Editing a minibinder against ribonuclease VapC

A leucine on a surface helix of ribonuclease VapC from Polaromonas sp. sits at the center of this binding site, with glutamates to one side and a proline and a histidine to the other. The binder is a 77-residue minibinder that lays its second and third helices across this patch. All structures and binding effects described here are computed, and only experiments could confirm them.

Target sequence: MKLVDTCIWIEVTSDTATGQAYKRLLNEPHKLMISTMVVYELRKWLARHMESEAADELMTLVLTAYVVEPTSTIALQAAELSRAHKLHAMDALIYATALEHDAELVTCDAHFKDLPQVDYTAKAK

Starting binder: MPRITRERFAELERELREALRRSRSRDPILRNNARQLLRILYLWRQRLDERGRVSPAAAELAFRFFEAIAEELRREQ

Predicted starting complex, target first:
């Protein structure tokens, strides 16, 4: 299972050059997870960058992925990960969700670059 | 990218429904992916019937999900 971070969804939904590299993840949609924290961040980003109807269309498709909700266990783990790795709150929650579900975090956010269970790919400029 | 037409969405809907019916897969995530995509294809076909639009980005993503889900369902016929 792969938990897909907000920045990856942005690249894929914007059809960027970087997004094309990530489109291979879509070949196995039954292996994709999305946390509700990513749902929140992605919907906010789409609302600022496109028409509401297009944002809703893209979110409807993204939500076909396996949606994972936060738990108290995830929140407690995120608090420790935030301290240990100097992650901002949202990033720590997303990472804790991936660890709790034994999923690989797929991201282009350099804050995760050297952390275990992370598939990091730098964005193409 | 395939055309963004009512007829194309109707075709994909029929193909996905058939793949889901014939599949021996018991994977609840895969079957839920297929059911959700079927609902999306139906709703967007209805929108096109009413002279609405589906954005090219959304259509492209839907076509890729269709290809992947249908292929996976057929793998276990």
């Amino acid at each position: 299972m792969k938990l897909v971070d907000t920045c990856i969804w942005i690249e894929v939904t914007s059809d960027t050059a970087t997004g094309q590299a990530y489109k291979r993840l879509l070949n196995e949609p039954h292996k994709l997870m999305i946390s509700t924290m990513v749902v929140y961040e992605l919907r906010k980003w789409l609302a600022r960058h496109m028409e509401s109807e297009a944002a809703d269309e893209l979110m409807t498709l993204v939500l076909t992925a396996y949606v994972v909700e936060p738990t108290s266990t995830i929140a407690l783990q995120a608090a420790e990960l935030s301290r240990a790795h100097k992650l901002h709150a949202m990033d720590a929650l997303i990472y804790a969700t991936a660890l709790e579900h034994d999923a690989e975090l797929v991201t282009c956010d350099a804050h995760f670059k050297d952390l275990p269970q992370v598939d990091y790919t730098a964005k193409a400029k | 990218m395939p055309r963004i037409t009512r007829e194309r969405f109707a075709e994909l809907e029929r193909e996905l429904r058939e793949a889901l019916r014939r599949s021996r897969s018991r994977d609840p995530i895969l079957r839920n992916n297929a059911r959700q995509l079927l609902r999306i294809l139906y709703l967007w076909r209805q929108r096109l019937d009413e002279r609405g639009r589906v954005s090219p980005a959304a259509a492209e993503l839907a076509f890729r999900f269709f290809e992947a889900i249908a292929e996976e369902l057929r793998r276990e016929q």

At the start, the binder's Ile40, Trp44, Leu61, Ala62 and Phe65 surround that leucine, target Leu61 (both chains happen to have a leucine at this position). At one end of the site, binder Arg47 forms salt bridges with target Glu53 and Glu57. At the other, binder Asn33 hydrogen bonds to the backbone of target His30 and Thr64. Each round edits the best design so far, the parent sequence, and is judged against it.

1. R47K, V54T and F65Y together underperform in silico. In the parent sequence, binder Arg47 pairs with the target glutamates, Val54 grazes target Glu57, and Phe65 rests on target Leu26, Pro29 and Leu61. The variant cannot be placed reliably on the target. A shorter cation may bridge the glutamates less well, and a tyrosine hydroxyl may be awkward among nonpolar residues, but the effects cannot be separated.

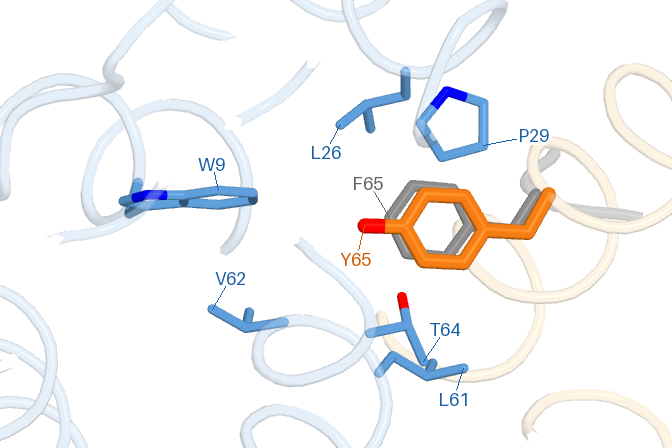
F65Y near target Leu26, Pro29 and Leu61, with the old side chain in gray, the new one in orange and target residues in blue. Here and below, any dashes link polar atoms that lie close in one sampled model; a bond that most other predictions lack is treated as absent in the text.

2. V54K with R64A is disfavored by the calculation. Binder Arg64, on helix 3, lies against target Lys23 and Leu26, while Val54 sits in a loop at the margin. No dependable pose emerges for the variant. Alanine would give up arginine's long packing surface, though the loop edit could also be responsible.

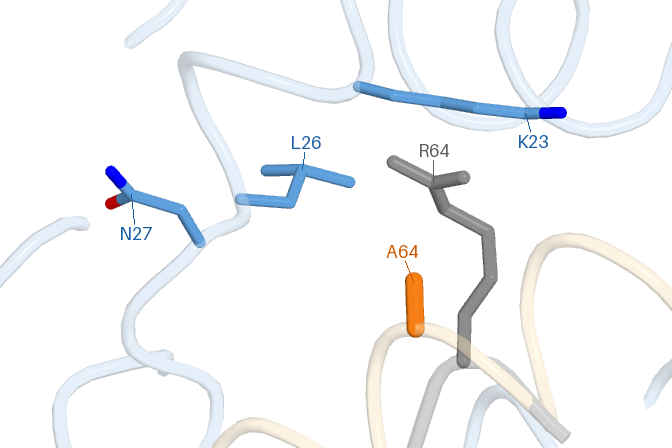
R64A beside target Lys23, Leu26 and Asn27.

3. Q36L outperforms the parent sequence in silico and is carried forward. On helix 2, binder Gln36 hydrogen bonds to the backbone of target Leu63 and leans on target Thr64. Leucine gives up the hydrogen bond and keeps the packing. Presumably a nonpolar side chain is cheaper to bury against the threonine, and the amide's bond does not repay the cost of shedding water.

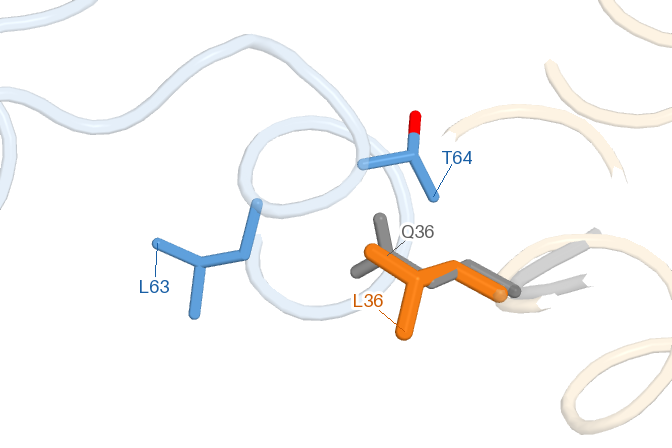
Q36L next to target Leu63 and Thr64.

4. R53H is disfavored by the calculation. Binder Arg53, in the loop after helix 2, only brushes target Glu57, and histidine makes similarly faint contact with target Glu53 and Glu57. Binder Leu61 even gains packing against target Leu26, so the contacts do not explain the setback.

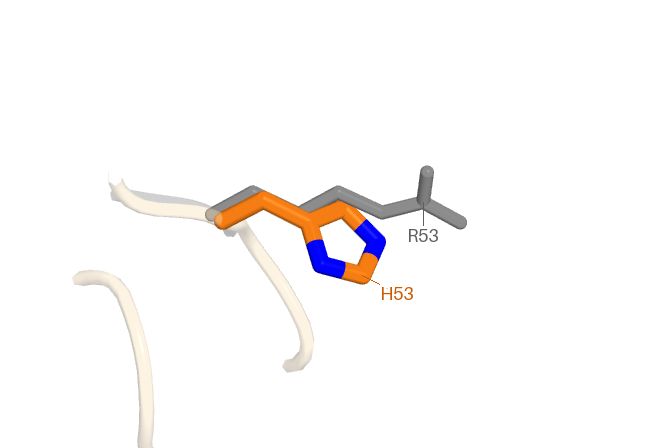
R53H, with no target residue near enough to be drawn.

5. The pair I29T and L37F underperforms in silico. Binder Ile29 covers target Met1, His30 and Tyr66, whereas threonine hardly reaches His30. Phe37 packs against target Thr64, which Leu37 only skims. Binder Asn33 trades its hydrogen bond to the His30 backbone for simple packing. The damage may lie at this end of helix 2, and new packing by binder Arg51 and Ser55 at the far end does not appear to offset it.

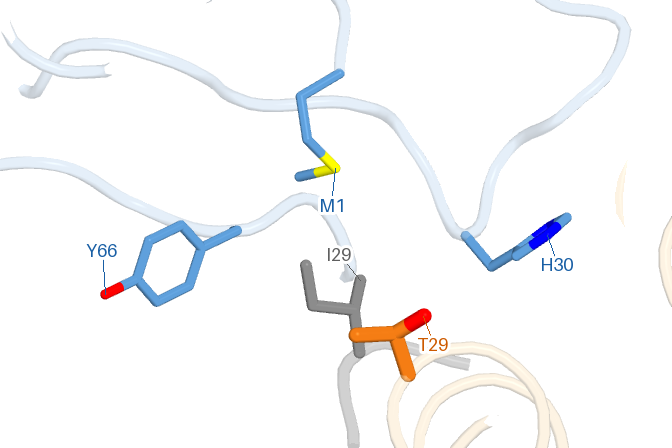
I29T among target Met1, His30 and Tyr66.

6. N32R with F65L is strongly favored by the calculation, and both edits enter the parent sequence. Binder Phe65 contacts target Leu26 and Leu61; Leu65 keeps only the latter, while the binder's own Leu61 picks up target Leu26. Asn32 has no steady partner, and Arg32 just grazes target Tyr66, which binder Ile29 releases. A smaller aliphatic residue at 65 may let helix 3 settle more comfortably, but neither edit is tested alone.

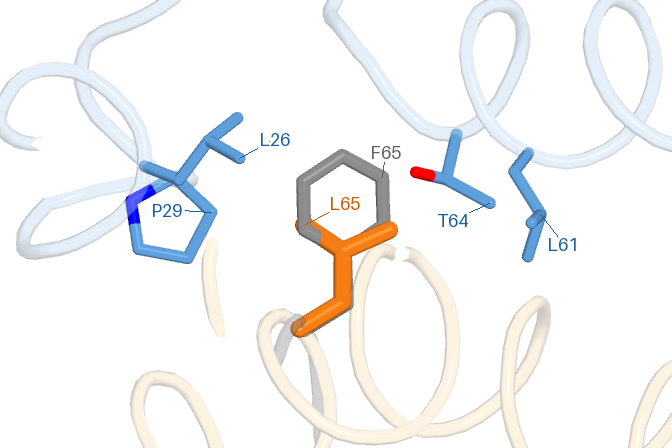
F65L with target Leu26, Pro29, Leu61 and Thr64.

7. With L30I and L61G, the design underperforms in silico by a wide margin. Binder Leu30 normally rests on target His30, and binder Leu61 on target Leu26 and Leu61. The variant has no trustworthy placement. Glycine removes a central hydrophobic side chain and tends to destabilize helices, making it the likelier culprit, although L30I may contribute.

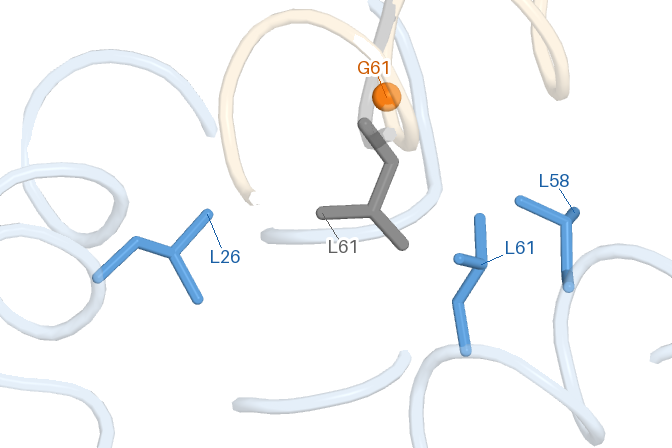
L61G laid onto the earlier design's pose, near target Leu26, Leu58 and Leu61.

8. E13R, W44F and E72N come out about level in the calculation, so the parent sequence stays. Binder position 13, on helix 1, has no steady target contact either way. Phe44 lies against target Glu57 and Leu61, as tryptophan does. Asn72 keeps the glutamate's packing on target His30 and adds a hydrogen bond to the backbone of target Asn27. Even with a new salt bridge from binder Arg51 to target Glu53 and added packing on target Leu58, there is no net benefit.

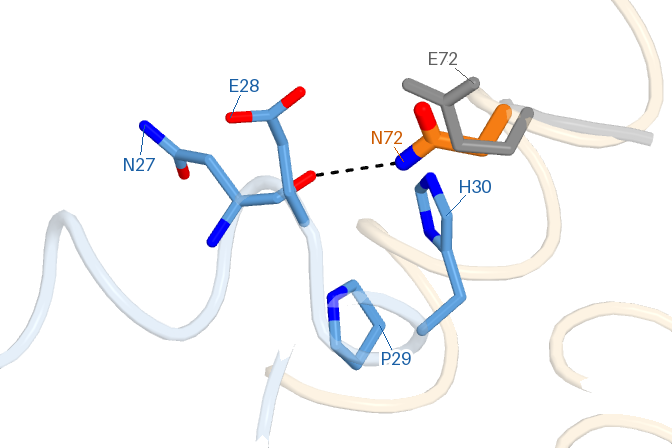
E72N alongside target Asn27, Glu28, Pro29 and His30.

9. M1P, L37M and A57P are jointly disfavored by the calculation. The binder's first residue remains without a steady partner, and Met37 skims target Leu61 while losing leucine's faint touch on Thr64. Pro57 turns alanine's glancing contact with target Leu58 into real packing. The contacts offer no clear explanation; proline could strain helix 3, or methionine could fit less well in helix 2.

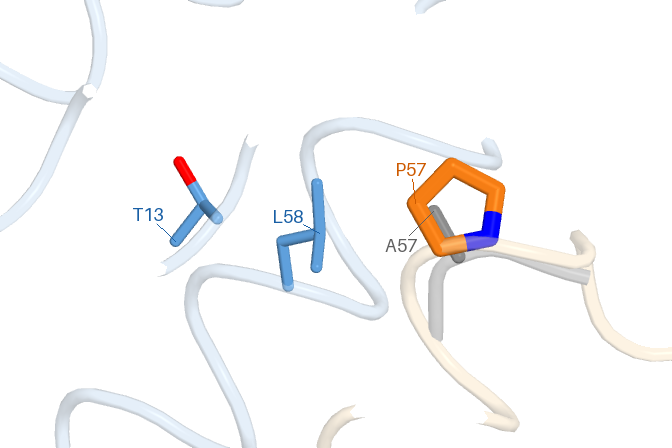
A57P near target Thr13 and Leu58.

10. Combining D27R, L36F and A68E gives a design that underperforms severely in silico. In the parent sequence, binder Asp27 brushes target His30, Leu36 sits on target Thr64, and Ala68 tucks against target Asn27 and Pro29. The variant's pose is too uncertain to read. Larger side chains at 36 or 68 may crowd these contacts, and the charge reversal at 27 cannot be ruled out.

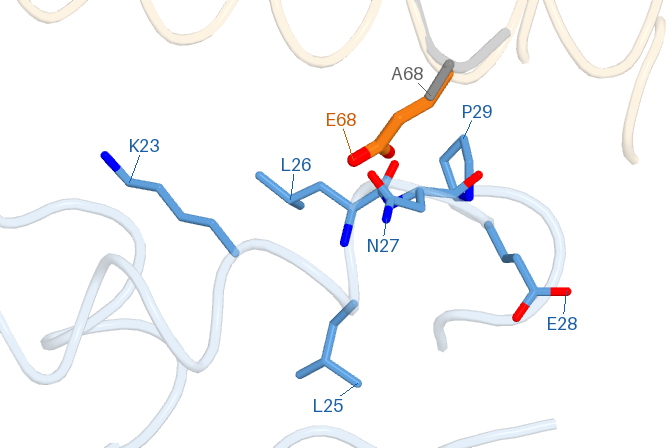
A68E superposed on the earlier design's pose, with target Leu26, Asn27 and Pro29 among the residues drawn.

11. A58N alone is heavily disfavored by the calculation. Binder Ala58, early in helix 3, sits against target Glu57, and with asparagine there no reliable complex is predicted. The likely reading is that the helices approach closely enough for a methyl group but leave little room for a larger, polar amide.

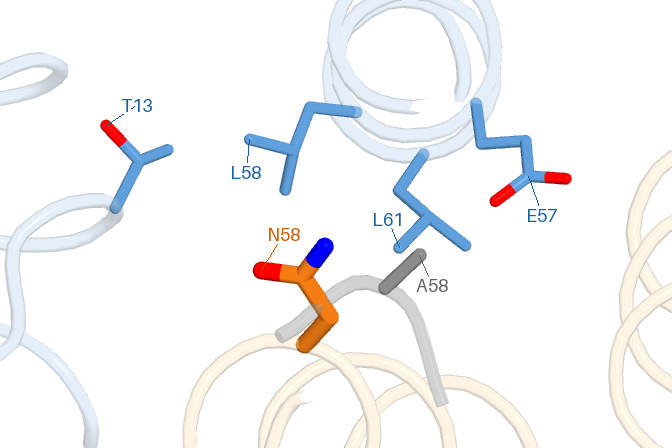
A58N among target Thr13, Glu57, Leu58 and Leu61.

12. E72N by itself roughly ties the parent sequence in silico and is not kept. As in round 8, binder Asn72 retains the contact with target His30 and bonds to the backbone of target Asn27. Meanwhile binder Leu61 loses its packing on target Leu26. These changes may cancel, or a hydrogen bond at the rim may be worth little in competition with water.

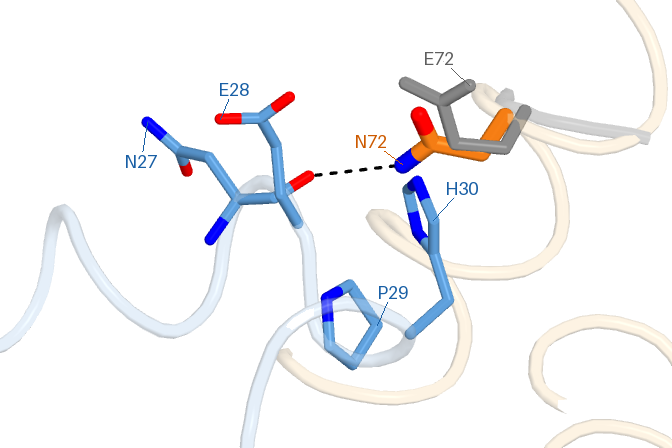
E72N facing target Asn27 through His30.

13. D49E, E72N and R75K together outperform the parent sequence in silico, and all are carried forward. Binder Asn72 makes the same bond to target Asn27, and binder Leu61 again lets go of target Leu26. Binder positions 49 and 75 have no steady target contact before or after. Since E72N alone is neutral, the gain seems to need one or both companions, perhaps through an effect on the binder's helices that the contacts do not reveal.

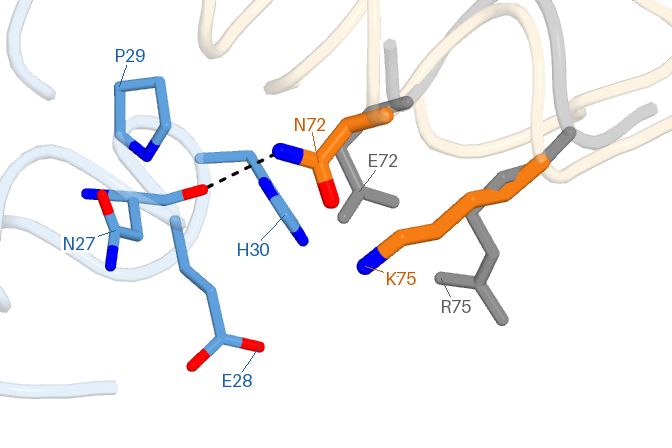
E72N and R75K, shown with target Asn27, Glu28, Pro29 and His30.

14. L30I, N33D and R47I are sharply disfavored by the calculation. The edits reach both ends of the interface, and no credible pose results. Isoleucine cannot replace binder Arg47's salt bridges to target Glu53 and Glu57. Aspartate lacks the amide donor that binder Asn33 can offer the target backbone at His30 and Thr64. L30I, also present in round 7, reshapes a side chain resting on target His30. Any of these could account for the drop.

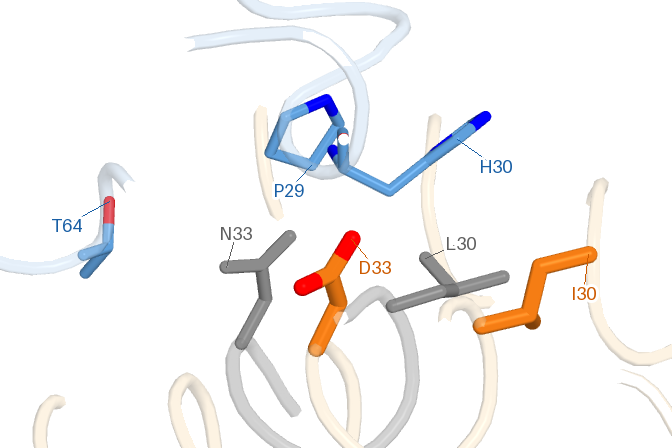
N33D and L30I near target Pro29, His30 and Thr64.

15. E13R plus L37M underperforms in silico. Binder position 13 still has no steady partner, and Met37 grazes target Leu61 just as leucine does, so the contacts give no reason. Every variant that replaces Leu37 loses ground, whereas E13R also appears in the neutral round 8. That hints at a preference for leucine at 37 without establishing one.

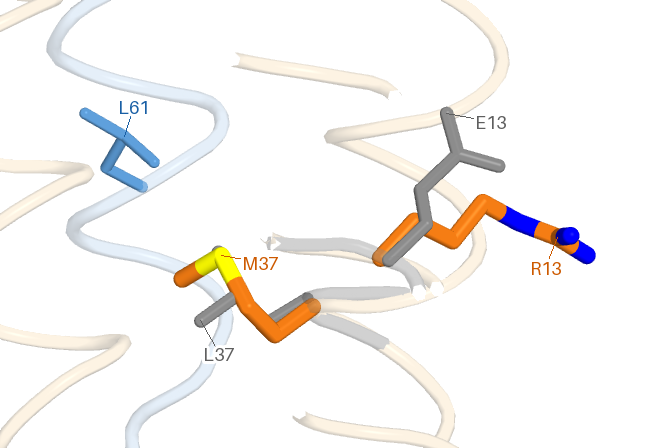
L37M and E13R, with target Leu61 drawn.

16. W44F paired with A68E is strongly disfavored by the calculation. Binder Phe44 preserves the packing on target Glu57 and Leu61. Glu68 keeps alanine's contacts with target Asn27 and Pro29 and extends to Leu26, while binder Arg51 gains a salt bridge to target Glu53. W44F is tolerated in round 8, and both variants carrying A68E fall far behind, so suspicion rests on the glutamate. It probably presses a charge against a largely nonpolar surface.

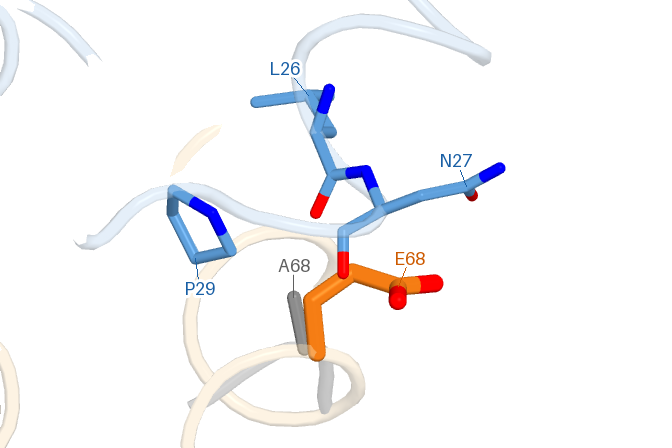
A68E against target Leu26, Asn27 and Pro29.

The best design is the one from round 13, carrying N32R, Q36L, D49E, F65L, E72N and R75K. It far outperforms the starting binder in silico, and its interface is predicted with confidence.

Final binder: MPRITRERFAELERELREALRRSRSRDPILRRNARLLLRILYLWRQRLEERGRVSPAAAELAFRLFEAIAENLRKEQ

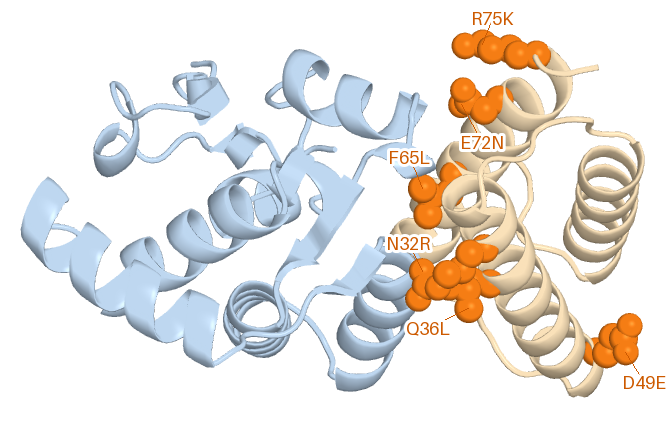
The whole final complex, with the target in pale blue, the binder in pale orange and side chains that differ from the start as orange spheres.

Against this target, the predictions favor a hydrophobic center around target Leu61, built from binder Ile40, Trp44, Leu61, Ala62 and Leu65. Phenylalanine appears acceptable at 44, and leucine at 65 shares the large gain with Arg32. Nearby, leucine is preferred to glutamine at binder position 36, against target Thr64. Where helix 3 runs close to the target, small side chains are favored: Ala58 against target Glu57 and, on less direct evidence, Ala68 against target Asn27 and Pro29.

Around that center, the favored designs keep polar anchors at both ends. Binder Arg47 pairs with target Glu53 and Glu57, and binder Ser55 hydrogen bonds to the latter. Binder Asn33 bonds to the target backbone at His30 and Thr64, while binder Ile29 and Leu30 give His30 nonpolar cover. Along helix 3, Arg64 lies on target Lys23 and Leu26, Ile69 meets target Pro29, and Asn72 reaches the backbone of target Asn27.

The predictions argue most directly against asparagine at binder position 58 and histidine at 53. From combined edits, they also caution against glutamate at 68, glycine at 61, and replacing Ile29, Leu30, Asn33, Leu37, Arg47 or Arg64. Extra hydrogen bonds or salt bridges at the rim do not reliably improve predicted binding, so a close fit at the center and intact anchors come first.